The target is a guanylate cyclase from Bacillota.

Target sequence: MIDIKKTDCNKKEDFYIFLDRSISALLRDESDWLANLCNTTALIWDMMADINWVGFYLYKEGQLVCGPFQGKPACTRINIGEGVCGTAALIRESVLVQDVHAFPGHIACDSASNSELVVPLTNGDRIIGVLDIDSPLFSRFDQDDRLGFEKIVETILKYLSIPEKY

Starting minibinder: RRRALEIADDGERLRVDVRGVDDDGRETLLAHIQIYLDDDDELRIDVEYIDPDFRFSDRKAAFLNTLGEAFAARARQ

The two are predicted to dock like this:
Amino acid sequence: MIDIKKTDCNKKEDFYIFLDRSISALLRDESDWLANLCNTTALIWDMMADINWVGFYLYKEGQLVCGPFQGKPACTRINIGEGVCGTAALIRESVLVQDVHAFPGHIACDSASNSELVVPLTNGDRIIGVLDIDSPLFSRFDQDDRLGFEKIVETILKYLSIPEKY
Amino acid sequence: RRRALEIADDGERLRVDVRGVDDDGRETLLAHIQIYLDDDDELRIDVEYIDPDFRFSDRKAAFLNTLGEAFAARARQ
Repeated sequence: MIDIKKTDCNKKEDFYIFLDRSISALLRDESDWLANLCNTTALIWDMMADINWVGFYLYKEGQLVCGPFQGKPACTRINIGEGVCGTAALIRESVLVQDVHAFPGHIACDSASNSELVVPLTNGDRIIGVLDIDSPLFSRFDQDDRLGFEKIVETILKYLSIPEKY
Repeated sequence: RRRALEIADDGERLRVDVRGVDDDGRETLLAHIQIYLDDDDELRIDVEYIDPDFRFSDRKAAFLNTLGEAFAARARQ
């Protein structure tokens, strides 16, 4: 058996390096947070295979509220601690779900989604929001995707300045 | 902090892994939890492995209890 694992890691790692560089280039000369988040979702949508939703939920008035996204209409508001997005916001850690239907309390905003990766956006202990990526495939996301998007969120936060009121 | 929860279902048990990143940037397992109903139909949340230097935050512990209760409710249907 040829070492498919090494080949797969190199391909994903190189992809996320390229995606991160592309996002950084997109963001570094623009100061408008909304435009930057919109363009970030558009770039991820354009470059990633086998996803059916990507977007931000932003913390506002005690809840996650749907921000910029690509895909079909989604839940407008998500309570902290509920569903995959609410869980990631509650614990301030990424949540990787191989099958969303196995997640007790899953919020089925799009019935076509089968796997999900959520990465929180934080400033210290304060939750800013989450980046949510869904796929119609089971187990679409692995630890390489998680690490890749955690680095991308780090890049986003470098340039992000959401006003206290918006 | 670069930590994540990975959640999977093997048909009988809900597996919850806490993943981290070591100093070399490599992914590491910090905790492995199994959630299931035992032979007496009682909810079990068993920590099968925990890194000696890892501690569950209060938020993560509370979430695991809530997740366990939701799992049990669904499994008993």

All structures and binding outcomes here were predicted by computation, and none was measured in an experiment.

## Step 1: R74→A

The predicted outcome of R74→A was no real change in binding. In the binder's helix, R74 had touched target A102 and hydrogen-bonded to the backbone of H101 and A102. Alanine kept no lasting contact, suggesting that these interactions added little here. The starting design remained the template, the sequence on which the next mutation was made.

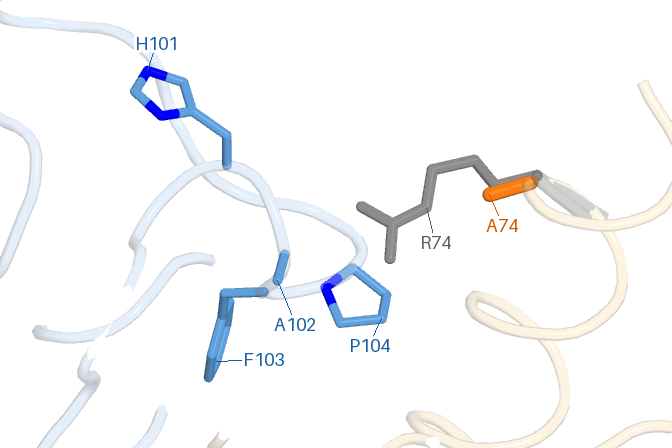
R74→A near target H101, A102, F103 and P104, with the old side chain gray, the new one orange and target residues blue. Here and below, any dashes link polar atoms that lie close in one sampled model; only those that persist from model to model count as bonds in the text.

## Step 2: F63→N

The binder bearing F63→N fell far below the template in predicted binding. The phenylalanine had reached from the helix to target T87 and F103; with asparagine, the binder could not be placed reliably. A small polar amide probably could not replace the ring's broad nonpolar surface.

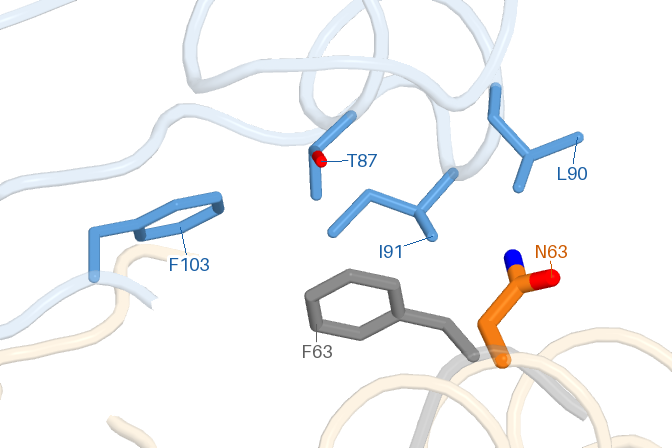
F63→N laid onto the earlier design's pose, near target T87, L90, I91 and F103.

## Step 3: K60→V

Applied to the template, K60→V strongly favored predicted binding. This helix position traded a salt bridge with target E93 for nonpolar contact with I91. Binder R59 also reached I91 and binder R2 paired with target E154, although contacts from binder R3 and A70 faded. Covering a hydrophobic side chain may have been worth more than an ion pair competing with water. This variant became the template.

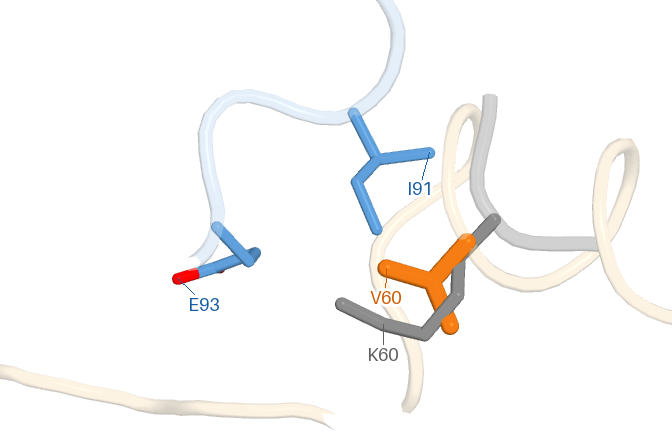
K60→V beside target I91 and E93.

## Step 4: E6→W

With E6→W, the binder was expected to bind much worse. E6, on its first strand, had rested against target L96 and hydrogen-bonded to Q98. Tryptophan kept L96 and reached target D142 and Q143, but the hydrogen bond disappeared and binder R19 lost touch with Q143. The extra surface apparently did not compensate.

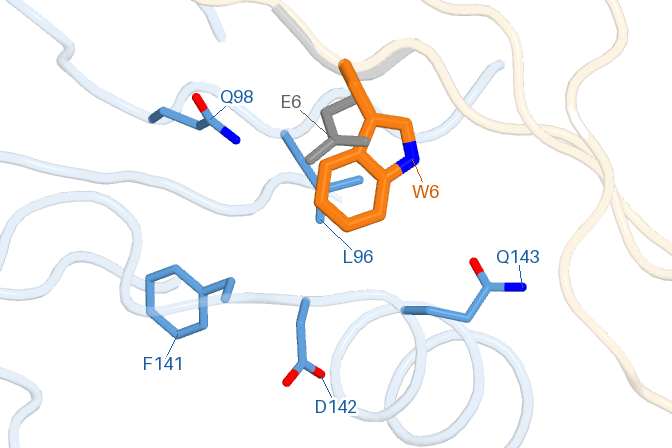
E6→W among target L96, Q98, D142 and Q143.

## Step 5: R74→F

R74→F sharply lowered the computed affinity. Phenylalanine gave up arginine's hydrogen bonds to the target backbone and its contacts with target A102 and P104. Yet alanine had also left the interface, harmlessly, on the earlier template, so lost contacts alone did not explain this result.

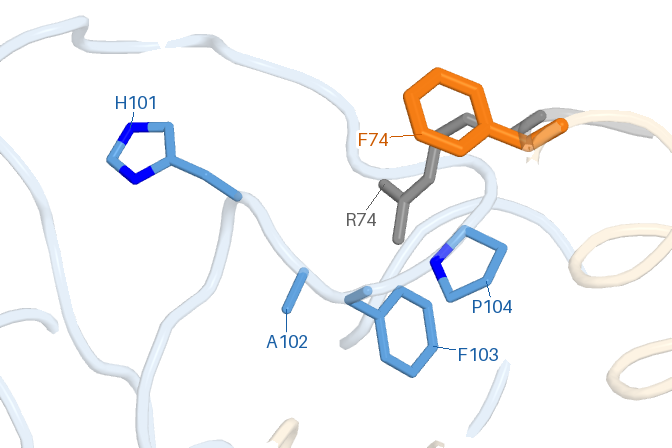
R74→F beside the target loop from H101 to P104.

## Step 6: A4→D

A4→D was predicted to be a major setback. The first-strand alanine had nestled against target S94 and R146, and the aspartate variant had no dependable binding geometry. Despite the nearby positive charge, this site may have been too tight for a carboxylate and its surrounding water.

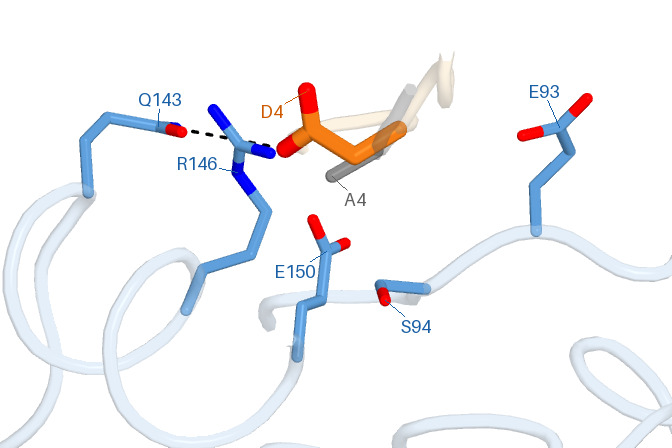
A4→D near target E93, S94, R146 and E150.

## Step 7: L14→T

The modelled outcome of L14→T was a loss of binding. Leucine had extended from the binder's second strand to target P104, which the shorter, more polar threonine seemed unable to cover. Binder A70 gained contact with that proline while binder R74 lost it.

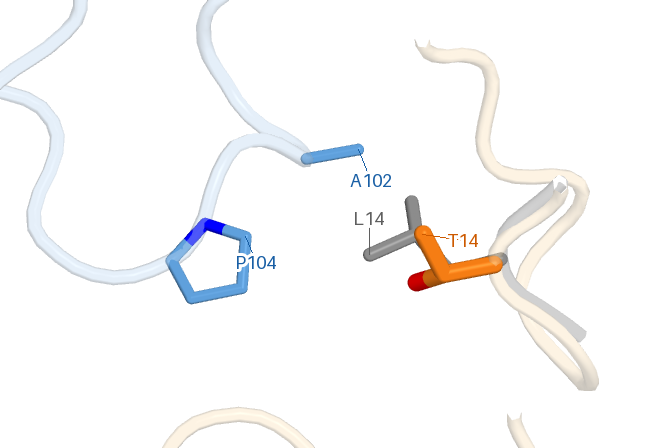
L14→T near target A102 and P104.

## Step 8: R59→Y

The binder bearing R59→Y greatly underperformed the template in the prediction. On the helix, R59 had lain against target I91 and R92 and formed a salt bridge with D125. Tyrosine removed the like-charge pairing with R92, but left the binder's placement uncertain. Arginine's salt bridge and flexible reach probably outweighed that repulsion.

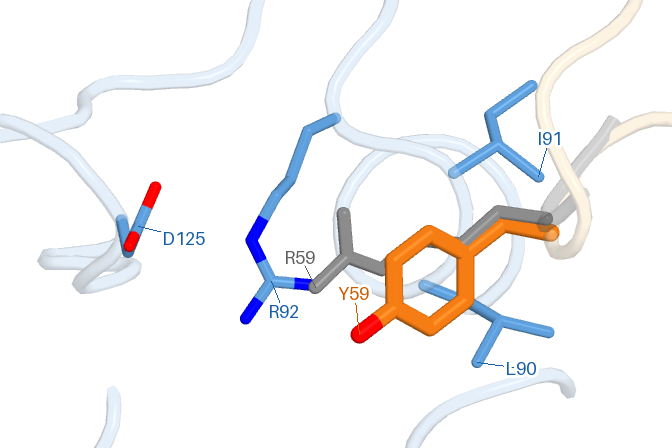
R59→Y among target L90, I91, R92 and D125.

## Step 9: E6→S

In the template, E6→S strongly disfavored modelled binding. Serine hydrogen-bonded to target Q143, and binder R3 regained contact with target E93, but glutamate's interactions with target L96 and Q98 were gone. A different hydrogen bond was apparently no substitute.

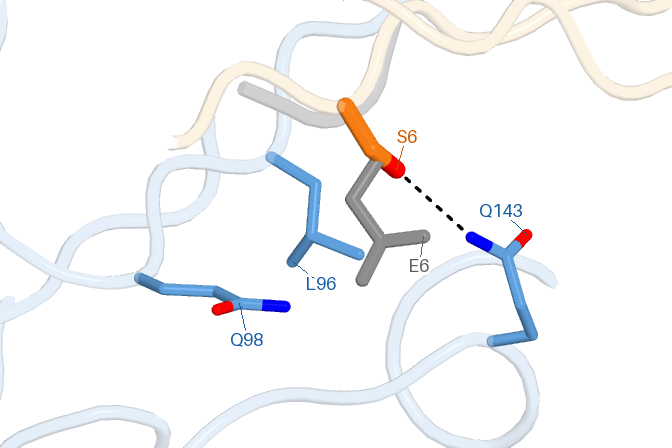
E6→S near target L96, Q98 and Q143.

## Step 10: A70→R

Once A70→R was made, the binder was predicted to bind better. The helix alanine had only grazed target P104. Arginine lay against that proline and hydrogen-bonded to the backbone of target G81, a plausible fit for a side chain with a nonpolar stem and a polar tip. The mutation joined K60→V in the template.

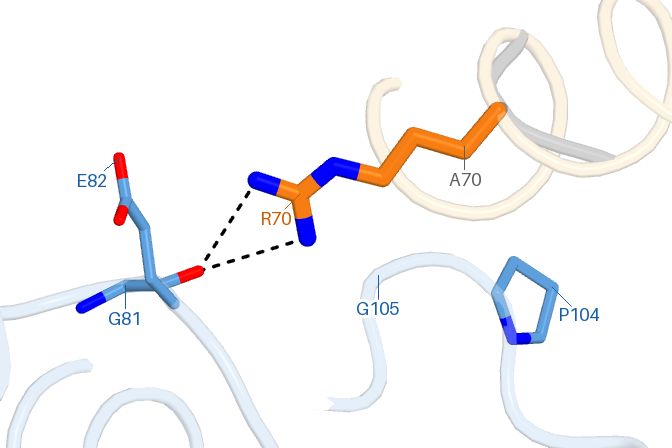
A70→R near target G81, E82, P104 and G105.

## Step 11: R70→Y

R70→Y cut predicted affinity steeply. Tyrosine still met target P104 but made no hydrogen bond to G81, and binder R74 slipped away from P104. Covering the proline therefore seemed to be only part of arginine's contribution.

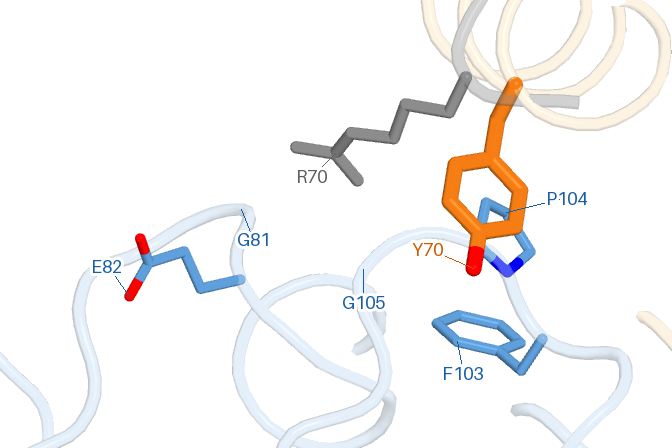
R70→Y near target G81, E82, F103 and P104.

## Step 12: E6→S

E6→S, now tested with binder R70 present, was a predicted setback. In this template, glutamate had hydrogen-bonded to both target Q98 and Q143; serine retained only the contact with target L96. Every replacement of E6 had lost the Q98 bond, making it a likely common cause.

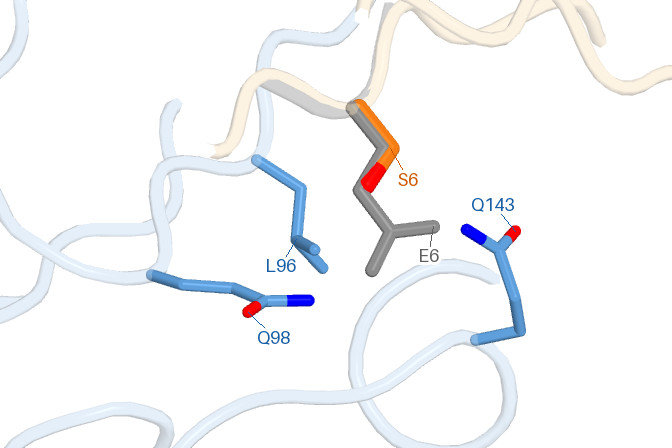
E6→S beside target L96, Q98 and Q143.

## Step 13: R70→I

The computed outcome of R70→I was a large loss of binding. Like tyrosine, isoleucine touched target P104 without bonding to G81, again pointing to the value of arginine's tip. Other interactions also vanished: binder E6 with target Q143, binder F63 with target F103, and the hydrogen bond from binder R74 to target A102.

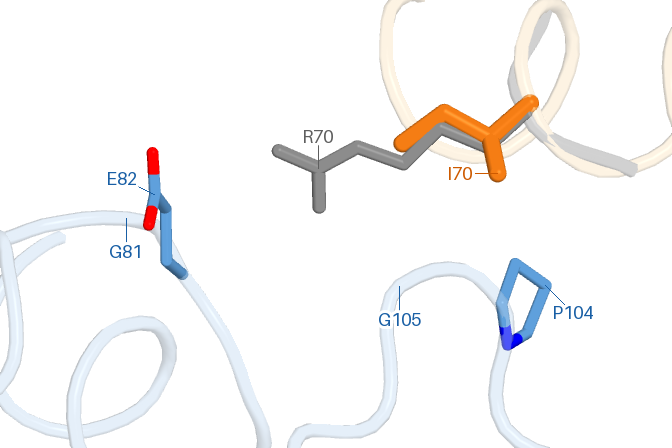
R70→I near target G81, E82, P104 and G105.

## Step 14: L14→F

The binder carrying L14→F was predicted to trail the template by a wide margin. The ring kept target P104 and added A102 and F103, but binder F63 lost F103 and binder E6 lost its bond to target Q143. The larger side chain may have crowded out a more useful neighbor.

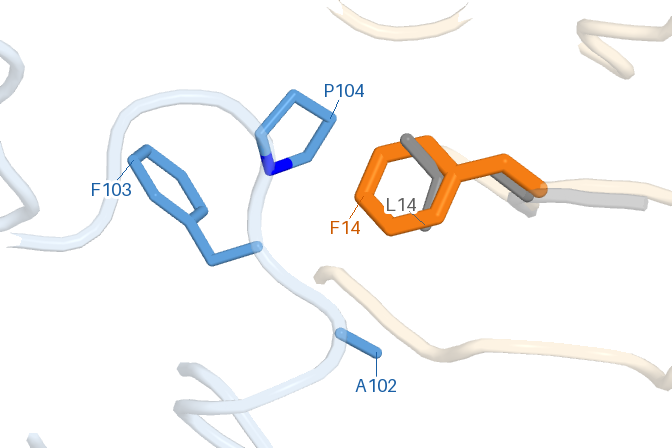
L14→F against target A102, F103 and P104.

## Step 15: D9→P

Applied to the template, D9→P favored predicted binding. On the first strand, proline preserved the contact with target A102 and added D99, although binder E6 let go of target Q143 and binder R74 of target P104. Removing a negative charge near D99, or stiffening the backbone, could have helped. The mutation was carried forward.

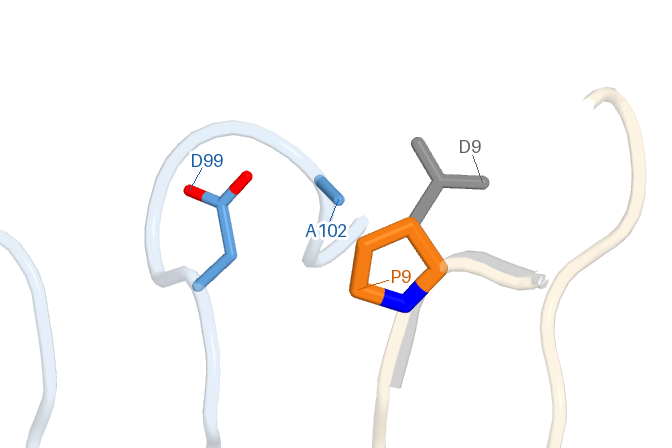
D9→P beside target D99 and A102.

## Step 16: V21→A

V21→A was a wash in the prediction. The second-strand valine had only brushed target R146 and L147, so there was probably little to lose when alanine fell short of them. Binder E27 shifted from target Q143 to L147 and a salt bridge with R146, and binder R2 bonded to the backbone of target P120, without net benefit. The template stayed unchanged.

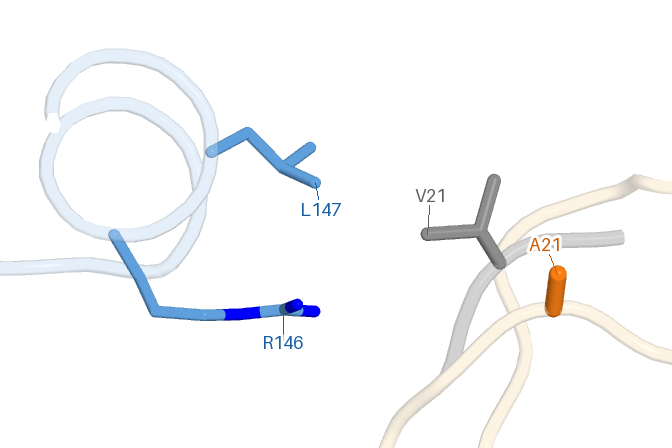
V21→A near target R146 and L147.

## The resulting design

The best design carried K60→V + A70→R + D9→P. It was predicted to bind far better than the start, with a confidently modelled interface.

Final sequence: RRRALEIAPDGERLRVDVRGVDDDGRETLLAHIQIYLDDDDELRIDVEYIDPDFRFSDRVAAFLNTLGERFAARARQ

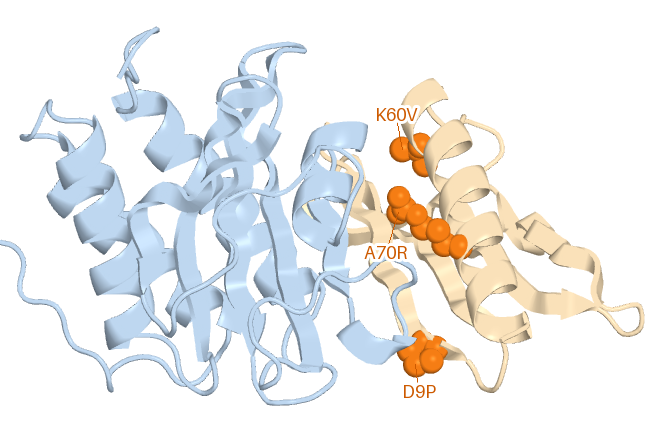
The final complex, with the target pale blue, the binder pale orange and side chains differing from the start as orange spheres.

## What the target wanted

The predictions favored a binder whose first strand paired with a target strand, through backbone hydrogen bonds from binder R3, L5 and I7 to target S94, L96 and Q98. Along the binder strand, they preferred a small alanine at position 4, a glutamate at 6 to reach target Q98, and proline over aspartate at 9.

On the binder's helix, they favored nonpolar V60 and F63 over the target patch of T87, I91 and F103, flanked by arginines: R59 for target D125, and R70 for target G81 and P104. Binder position 14 did best with a medium-sized leucine against P104.

The changes to avoid in the binder were a negative charge at 4, a small polar residue at 63, aromatic rings at 6, 14, 59, 70 or 74, and smaller side chains at 6, 14 or 70. Alanine was tolerated at 21 and, in the starting design, at 74. Touching more of the target did not by itself improve predicted binding.